# Changes to an antibody against a HIT domain-containing protein

Target, a HIT domain-containing protein from Gammaproteobacteria: MFLLDERLNNDSIIVGDFPLCRLLLKNDKNYPWFILVPRREGVTEIFNLSSEDQQQLLVEMSVFSELLKTLFKADKMNIGALGNMVSQLHIHVIARVKTDVTWPQSVWDKLPAKPYANHEIEVIKEQLKSVMPTDFLFK

Starting antibody Fv, with heavy (H:) and light (L:) chains each numbered sequentially: VH: EVQLVESGGGLVQPGGSLRLSCAASGFTDDLRGIHWVRQAPGKGLEWVASISVELGSTSYADSVKGRFTISADTSKNTAYLQMNSLRAEDTAVYYCARGYFWALDYWGQGTLVTVSS VL: DIQMTQSPSSLSASVGDRVTITCRASQSIPIIVAWYQQKPGKAPKLLIYSNSYLQSGVPSRFSGSRSGTDFTLTISSLQPEDFATYYCQQYVNGLATFGQGTKVEIK

Folding the sequences together gives this model.
């Protein structure tokens, strides 16, 4: 039974589900910062996934990253997985622009999170609804 | 065995109505997105409508807005296309298909709708 | 409105030929493209989803790619069973739209 890690749940807004991954919006409006969490019990590393799920993860990462780059007019996409604090496998997908607050450095450990207001979350969800397929399950 | 089966096609006069059904079976996961795509004789594919089954949200091609209504009954694993105010240009084979990751991965064999005096 | 222009409308080719079919979007926008094969009297069959990913059970001679607003389906070595009509399909703003189709015929 898949359960989202409590820290990921507390630090993020649940957006919905791709076929494999739960999509989260990290509650930090400094960046358009999303997180993909494969919905598989007990998975902490990419190599713990089946070969089929590893391929699906890559597809979801790549396609969603390309969508975000266009949607948020990013100069670069940053993708990473850092599991030292939260061991549940989760993949960060972050849209970066040359004018963002930490360019050209990584976002890790640079600034405190700046929470979204509720109406700002709704704007992002509406943008996503305009581009997501009918099989994406918004939550 | 995964199947989508359309039914409800037939001959109808202009201005008439018809209701198509798309019954799904053999899927191991819940149907999330269902689409209707039509093909007039000797012509290409034209997307008609879609429904996000869980949300109930719907989309329609401009050519059918206001005349066609897509719906779903999850207890029967069935989607429907209610077609009203039918016109000769609506004559086509109507396919239902499952939405998957910006594509349509399983298709029914189609049901023919003929709109003729 | 976003238009997808598929070309050519038909082509003749021999077994073993490399075949290329193109769909061009009218604007540079977030577009996801799928490719379908349809034989006479049959429903379409998904070949390529999300621009370049091969559907399960589809032979590896089929591939998809994107360059800017051009989306391409390639058959590297045409086989007898590949003579069919091919369609691209896009998702834009919640709407799916098909190209006009390309009929691949035996030369």

All structures and binding outcomes here are computational predictions, and none has been measured.

## Mutant 1: H:E54A/L:N51E

H:Glu54 in CDR-H2 packs against the target's Leu137, and L:Asn51 in CDR-L2 grazes its Glu66 (unprefixed residues are always the target's). With both changed, predicted affinity increases, and this mutant replaces the starting design as the template.

H:Ala54 keeps the Leu137 contact without placing a charge beside it, although L:Glu51 brings a like charge near Glu66. Elsewhere, H:Ser52 gains a hydrogen bond to the Thr134 backbone, H:Arg32 no longer sits close to the similarly charged Arg39, and H:Tyr100 loses its bond to Gln56. Neither change can be credited alone.

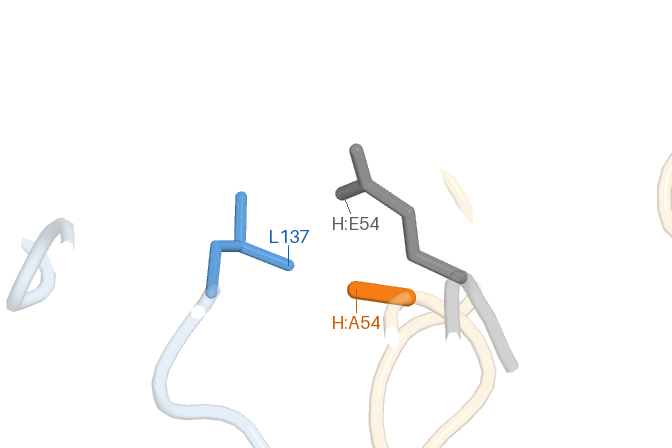
H:E54A beside Leu137, with the old side chain in gray, the new one in orange and the target in blue. In every panel, a dashed line is a polar contact in that particular model; the text goes by what most predictions agree on, which may be fewer bonds.

## Mutant 2: H:W102I

H:Trp102 in CDR-H3 packs against Phe18, Val63, Leu67, Met132 and Pro133, and hydrogen-bonds to the Val131 backbone. The isoleucine mutant ranks far lower, and the template stays.

No reliable binding pose emerges. Isoleucine is hydrophobic too, but it probably cannot span this broad patch, and its side chain has no hydrogen-bond donor.

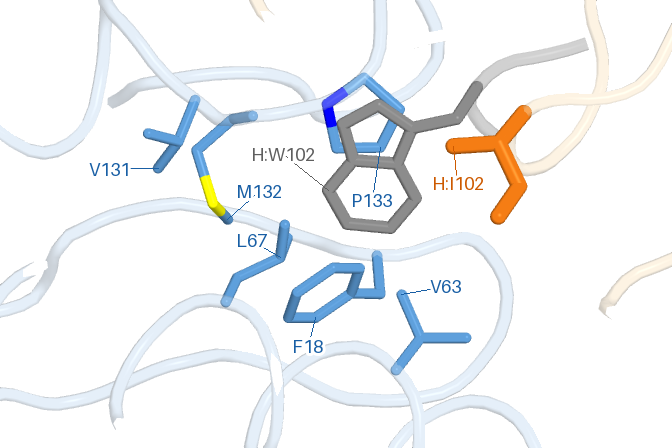
H:W102I among Phe18, Val63, Leu67, Val131, Met132 and Pro133.

## Mutant 3: H:S52Y/H:W102L

H:Ser52 in CDR-H2 touches Thr134 and bonds to its backbone, while H:Trp102 covers the hydrophobic patch around Phe18 and Leu67. This double mutant is expected to be a much weaker binder and is dropped.

Its placement on the target is uncertain. Leucine shares isoleucine's shortcomings, so losing the tryptophan may be explanation enough. The effect of the bulky H:Tyr52 cannot be separated.

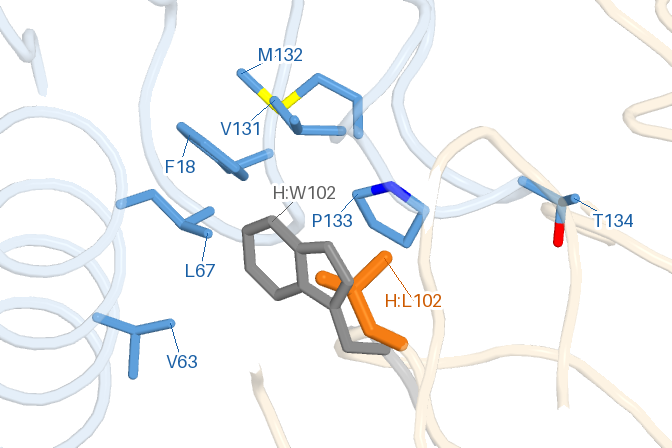
H:W102L laid onto the template's pose, with Phe18, Val63, Leu67 and Val131 to Thr134.

## Mutant 4: L:I29L/L:S50D

L:Ile29 in CDR-L1 lightly touches Thr70, and L:Ser50 in CDR-L2 just reaches Val63. Predicted affinity decreases sharply, so neither change is kept.

The complex cannot be modelled with confidence. Aspartate would put a negative charge beside the nonpolar Val63 and near Glu66, a plausible cost, but the leucine could also disturb its own loop.

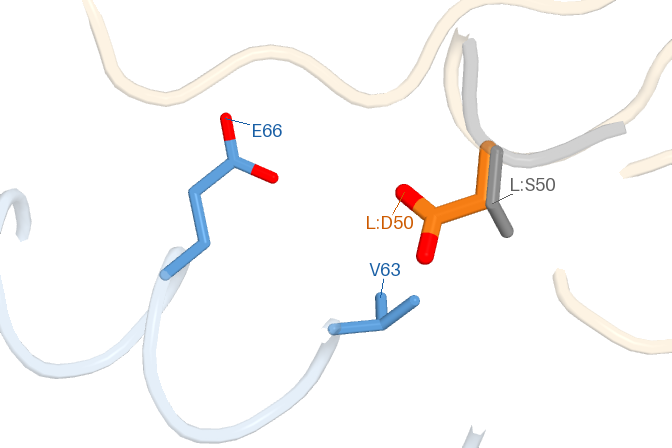
L:S50D laid onto the template's pose, near Val63 and Glu66.

## Mutant 5: H:D29E

H:Asp29 in CDR-H1 has no lasting contact with the target. Lengthening it to glutamate is predicted to be harmless but no help, and the template stands.

H:Glu29 does not engage the target either, and its charge is the same. L:Pro30 loses a contact with Leu71, with no apparent cost.

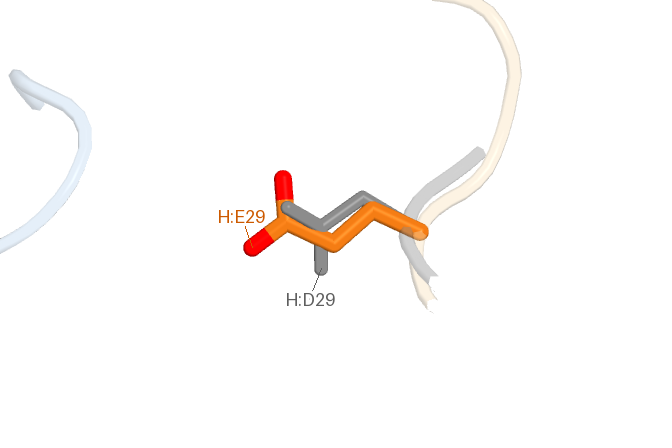
H:D29E, with no target residue close enough to draw.

## Mutant 6: H:G33S/L:S50D

H:Gly33 in CDR-H1 brushes Thr134 and Asp135, and L:Ser50 sits at the edge of Val63. The mutant ranks far below the template and is set aside.

It has no dependable pose. L:S50D is shared with mutant 4, which makes it the likelier cause, though neither mutant isolates it. Little can be concluded about serine at H:33.

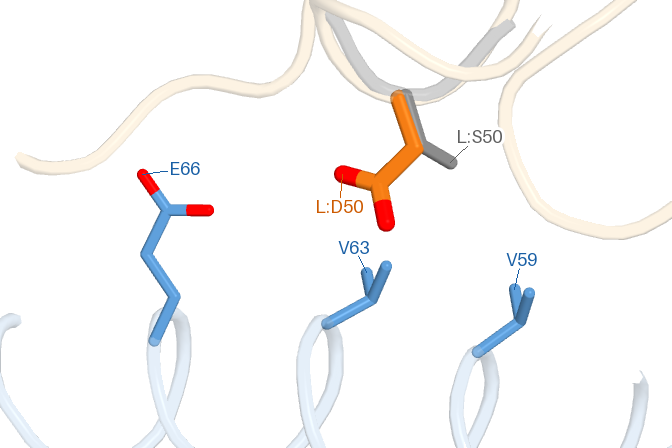
L:S50D laid onto the template's pose, with Val59, Val63 and Glu66.

## Mutant 7: H:L55I

In the template, H:Leu55 of CDR-H2 packs against Lys129 and Phe138. Predicted affinity is about the same with isoleucine, which is not adopted.

H:Ile55 keeps Phe138 but loses Lys129, and the backbone hydrogen bond between L:Asn93 and Ser130 disappears. This site seems to accept either hydrophobic shape.

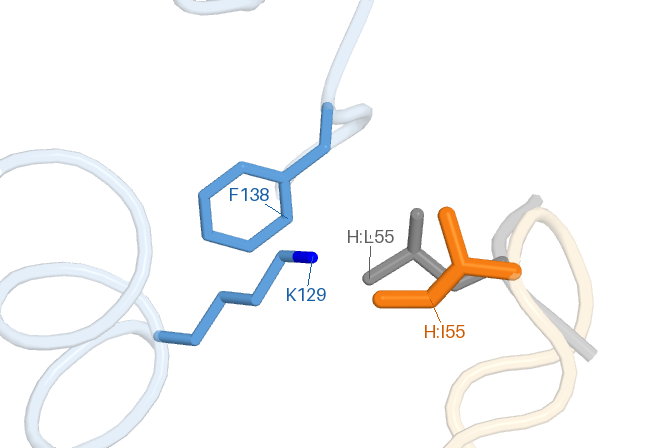
H:L55I beside Lys129 and Phe138.

## Mutant 8: H:D30P

H:Asp30 in CDR-H1 makes no consistent target contact. The proline mutant ranks level with the template, which is retained.

H:Pro30 also stays clear of the target. Removing a charge and restricting the backbone apparently matter little here.

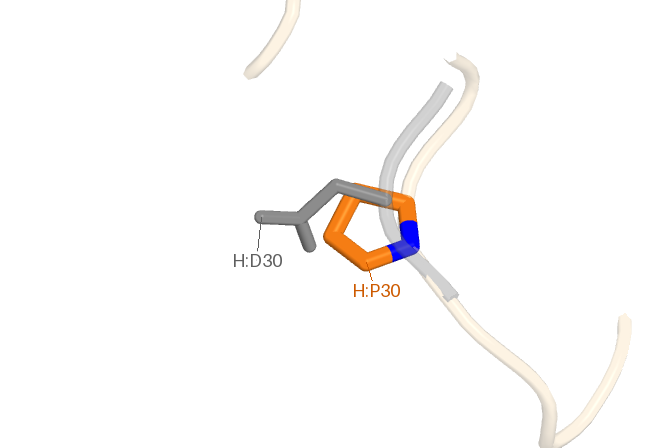
H:D30P, with no target residue near enough to show.

## Mutant 9: L:S50Q

L:Ser50, in slight contact with Val63, becomes glutamine. The change is predicted to be very harmful and is discarded.

L:Gln50 packs against Val63 and hydrogen-bonds to the Val59 backbone, but H:Phe101 loses Phe18 and L:Pro30 loses Leu71. A larger side chain may push the antibody out of its fit against the target helix, which would also agree with both L:S50D mutants. New local contacts can come at the expense of the wider interface.

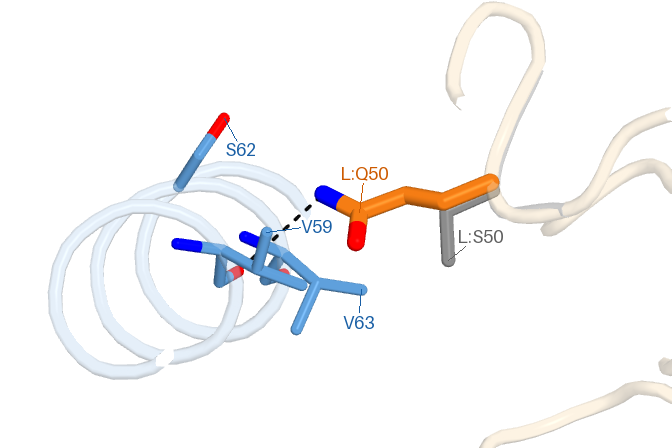
L:S50Q next to Val59, Ser62 and Val63.

## Mutant 10: H:G33A

Alanine adds a methyl group to H:Gly33, which only skims Thr134 and Asp135. This mutant is expected to be a stronger binder and becomes the template.

H:Ala33 packs against both residues. Its neighbor H:Arg32 gains contact with Pro19 and a hydrogen bond to the Asp135 backbone, though it again approaches Arg39. H:His35 and H:Ser52 lose their hydrogen bonds with Thr134. The methyl probably fills a small gap and may steady the loop enough to outweigh those losses.

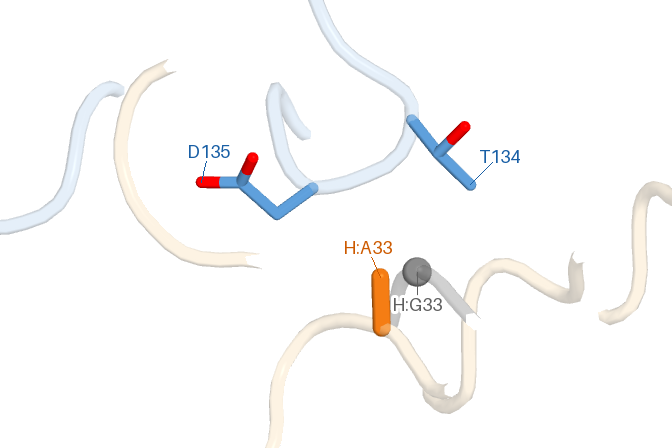
H:G33A against Thr134 and Asp135.

## Mutant 11: L:Y91D

L:Tyr91 in CDR-L3 packs against Pro133. Replacing it with aspartate is predicted to be helpful, and the change is carried forward in the template.

L:Asp91 keeps Pro133 and hydrogen-bonds to both the backbone and the side chain of Thr134. A short carboxylate is well suited to accepting bonds from a backbone NH and a nearby hydroxyl, which likely explains the gain. H:His35 now packs on Thr134, L:Val92 on Val131 and L:Asn93 on Ser130, while H:Ser50 gives up Thr134 and L:Ile32 gives up Leu67.

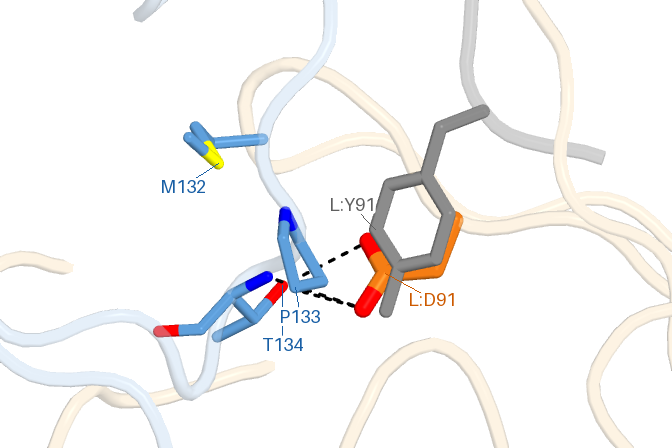
L:Y91D beside Met132, Pro133 and Thr134.

## Mutant 12: L:D91Y/L:V92A

L:Asp91 holds Pro133 and Thr134, and the adjacent L:Val92 packs against Val131. Restoring the tyrosine while shortening the valine gives a mutant that ranks lower, so the template is unchanged.

L:Tyr91 touches Pro133 without bonding to Thr134, and L:Ala92 merely grazes Ser130. H:Ser50 regains Thr134, but L:Asn93 loses a backbone hydrogen bond with Met132. Mutant 11 suggests that the reversal could explain the drop, leaving the alanine's share unknown.

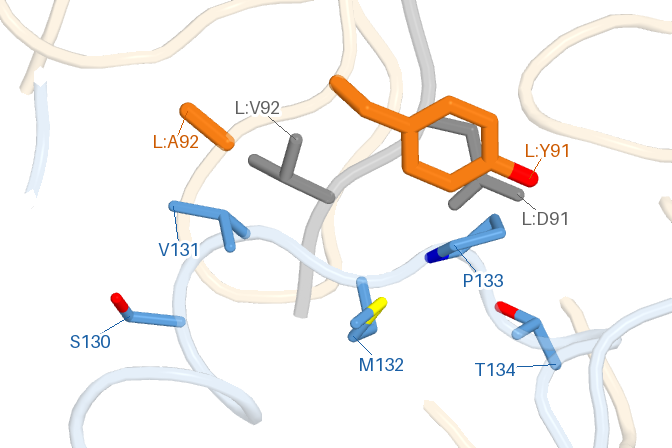
L:D91Y/L:V92A along the target stretch from Ser130 to Thr134.

## Mutant 13: H:F101I/L:D91S

H:Phe101 in CDR-H3 packs against Phe18, Pro19, Val59, Glu60 and Val63, and its backbone bonds to Asp135. L:Asp91 supplies hydrogen bonds to Thr134. Changing both causes a large decrease in predicted affinity, and the pair is not kept.

H:Ile101 retains Pro19, Val59 and the backbone bond but loses Phe18, Glu60 and Val63. L:Ser91 makes no stable contact, and H:Arg32 loses its salt bridge with Asp135. Both smaller side chains probably fall short of their partners, in proportions this mutant cannot reveal.

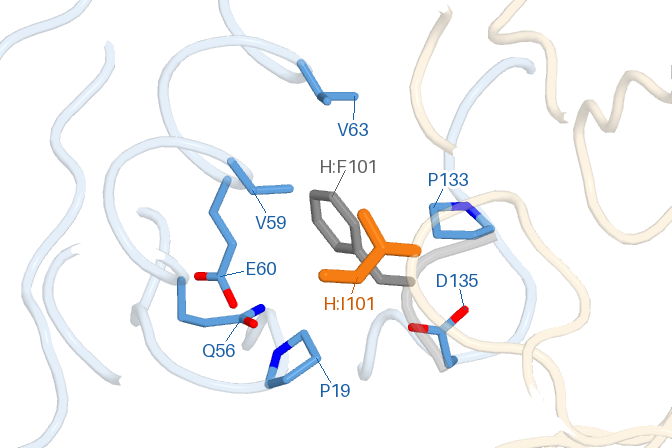
H:F101I among Pro19, Gln56, Val59, Glu60, Val63, Pro133 and Asp135.

## Mutant 14: L:D91H

Histidine replaces L:Asp91, the partner of Pro133 and Thr134. The result is expected to be a weaker binder, and aspartate stays.

L:His91 makes only glancing contact with Val131 and Pro133. L:Val92 loses Val131, and L:Asn93 loses its bond with Met132. Although histidine can form hydrogen bonds, its ring apparently cannot reproduce the carboxylate's geometry at Thr134.

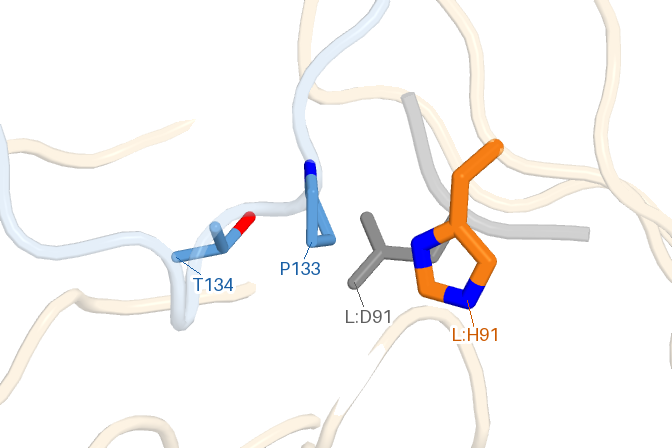
L:D91H near Pro133 and Thr134.

## Mutant 15: H:Y100F

H:Tyr100 in CDR-H3 rests against Pro19. Removing its hydroxyl is predicted to be neutral, and the template keeps tyrosine.

H:Phe100 packs against Pro19 and also Gln56. The ring seems sufficient here, consistent with the tyrosine having no hydrogen bond to the target in this template.

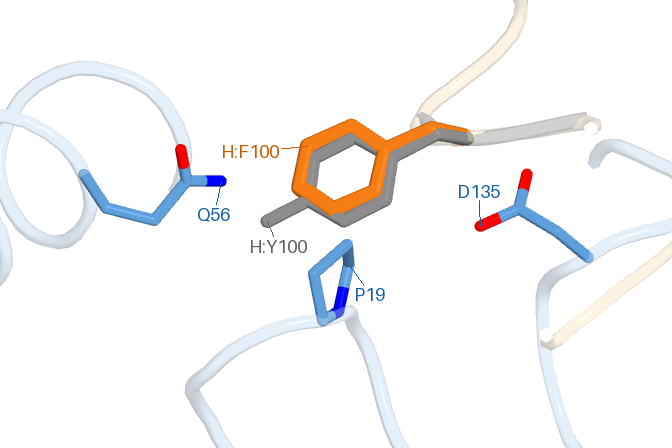
H:Y100F with Pro19, Gln56 and Asp135.

## Mutant 16: H:G99D

H:Gly99 in CDR-H3 lies in faint contact with Asp135. With aspartate here the design ranks lower, and glycine is retained.

H:Asp99 packs against Asp135, bringing two negative charges together. H:Trp102 also loses its bond to the Val131 backbone, and L:Asn93 its packing on Ser130. Repulsion is a likely cause, though added bulk or the loss of glycine's flexibility may contribute.

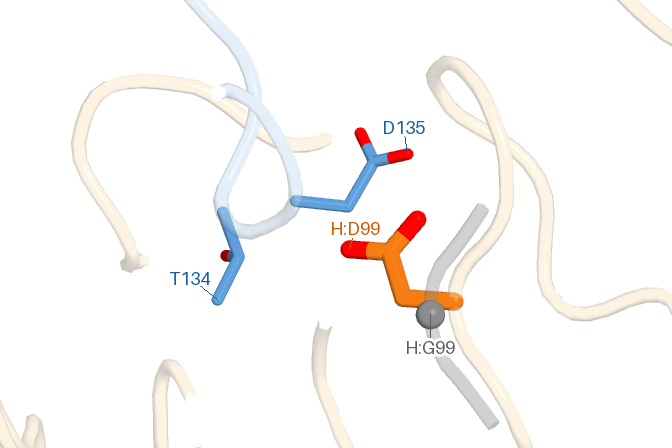
H:G99D beside Thr134 and Asp135.

## Mutant 17: L:D91K

Lysine reverses the charge of L:Asp91, which packs on Pro133 and bonds to Thr134. The change is predicted to be harmful and is not adopted.

L:Lys91 packs against Pro133 and Thr134, and hydrogen-bonds to the Thr134 side chain and the Met132 backbone. Like tyrosine, serine and histidine, however, it lacks aspartate's bond to the Thr134 backbone, which may be the deciding interaction. H:Arg32 also loses Leu137 and a bond to the Asp17 backbone, although it moves away from Arg39.

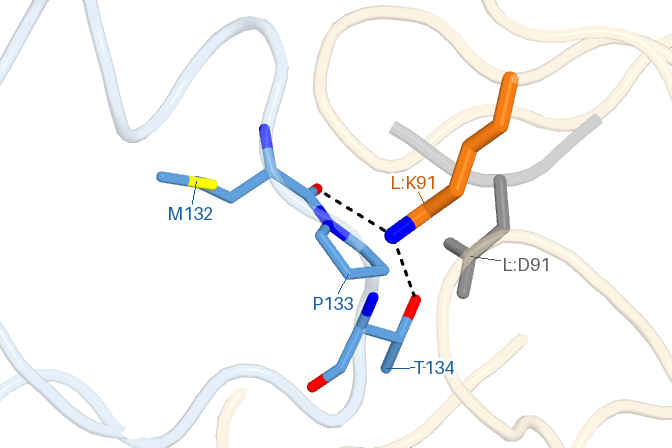
L:D91K beside Met132, Pro133 and Thr134.

## The resulting design

Mutant 11, carrying H:G33A/H:E54A/L:N51E/L:Y91D, is the best design overall. It ranks far higher than the start, and its interface is predicted with confidence.

Its sequence: VH: EVQLVESGGGLVQPGGSLRLSCAASGFTDDLRAIHWVRQAPGKGLEWVASISVALGSTSYADSVKGRFTISADTSKNTAYLQMNSLRAEDTAVYYCARGYFWALDYWGQGTLVTVSS VL: DIQMTQSPSSLSASVGDRVTITCRASQSIPIIVAWYQQKPGKAPKLLIYSESYLQSGVPSRFSGSRSGTDFTLTISSLQPEDFATYYCQQDVNGLATFGQGTKVEIK

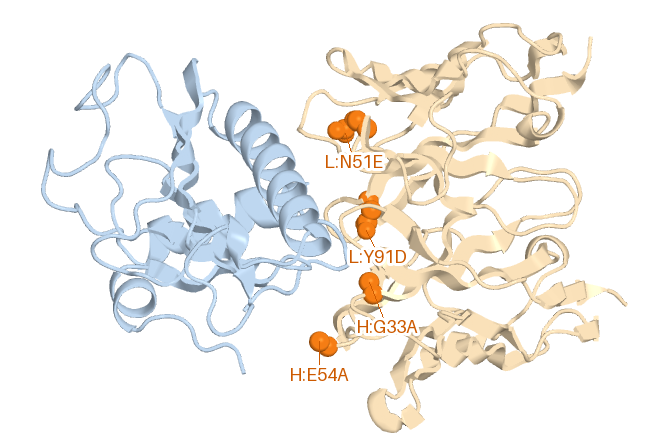
The whole final complex, with the target in pale blue, the antibody in pale orange and the side chains that differ from the start as orange spheres.

## What this target wants from a binder

The predictions favor large aromatic side chains on the hydrophobic surface formed by Phe18, Pro19, Val59, Val63, Leu67, Met132 and Pro133. H:Trp102 has the clearest support, since isoleucine alone is predicted to be very harmful there. H:Phe101 appears to matter too, though it changes only in a double mutant.

Along the loop from Pro133 to Asp135, they favor short, well-placed groups: aspartate at L:91 to bond with the Thr134 backbone and side chain, and alanine at H:33 to pack against Thr134 and Asp135. H:Arg32 adds a salt bridge to Asp135. H:Ala54 and L:Glu51 are favored only as a pair.

The edges look more tolerant. Leucine or isoleucine serves at H:55 and either tyrosine or phenylalanine at H:100, while the changes at H:29 and H:30 make little predicted difference.

The predictions argue against smaller aliphatic residues in place of the central aromatics, an acid at H:99 facing Asp135, and enlarging L:Ser50 beside Val63, even when that creates a hydrogen bond.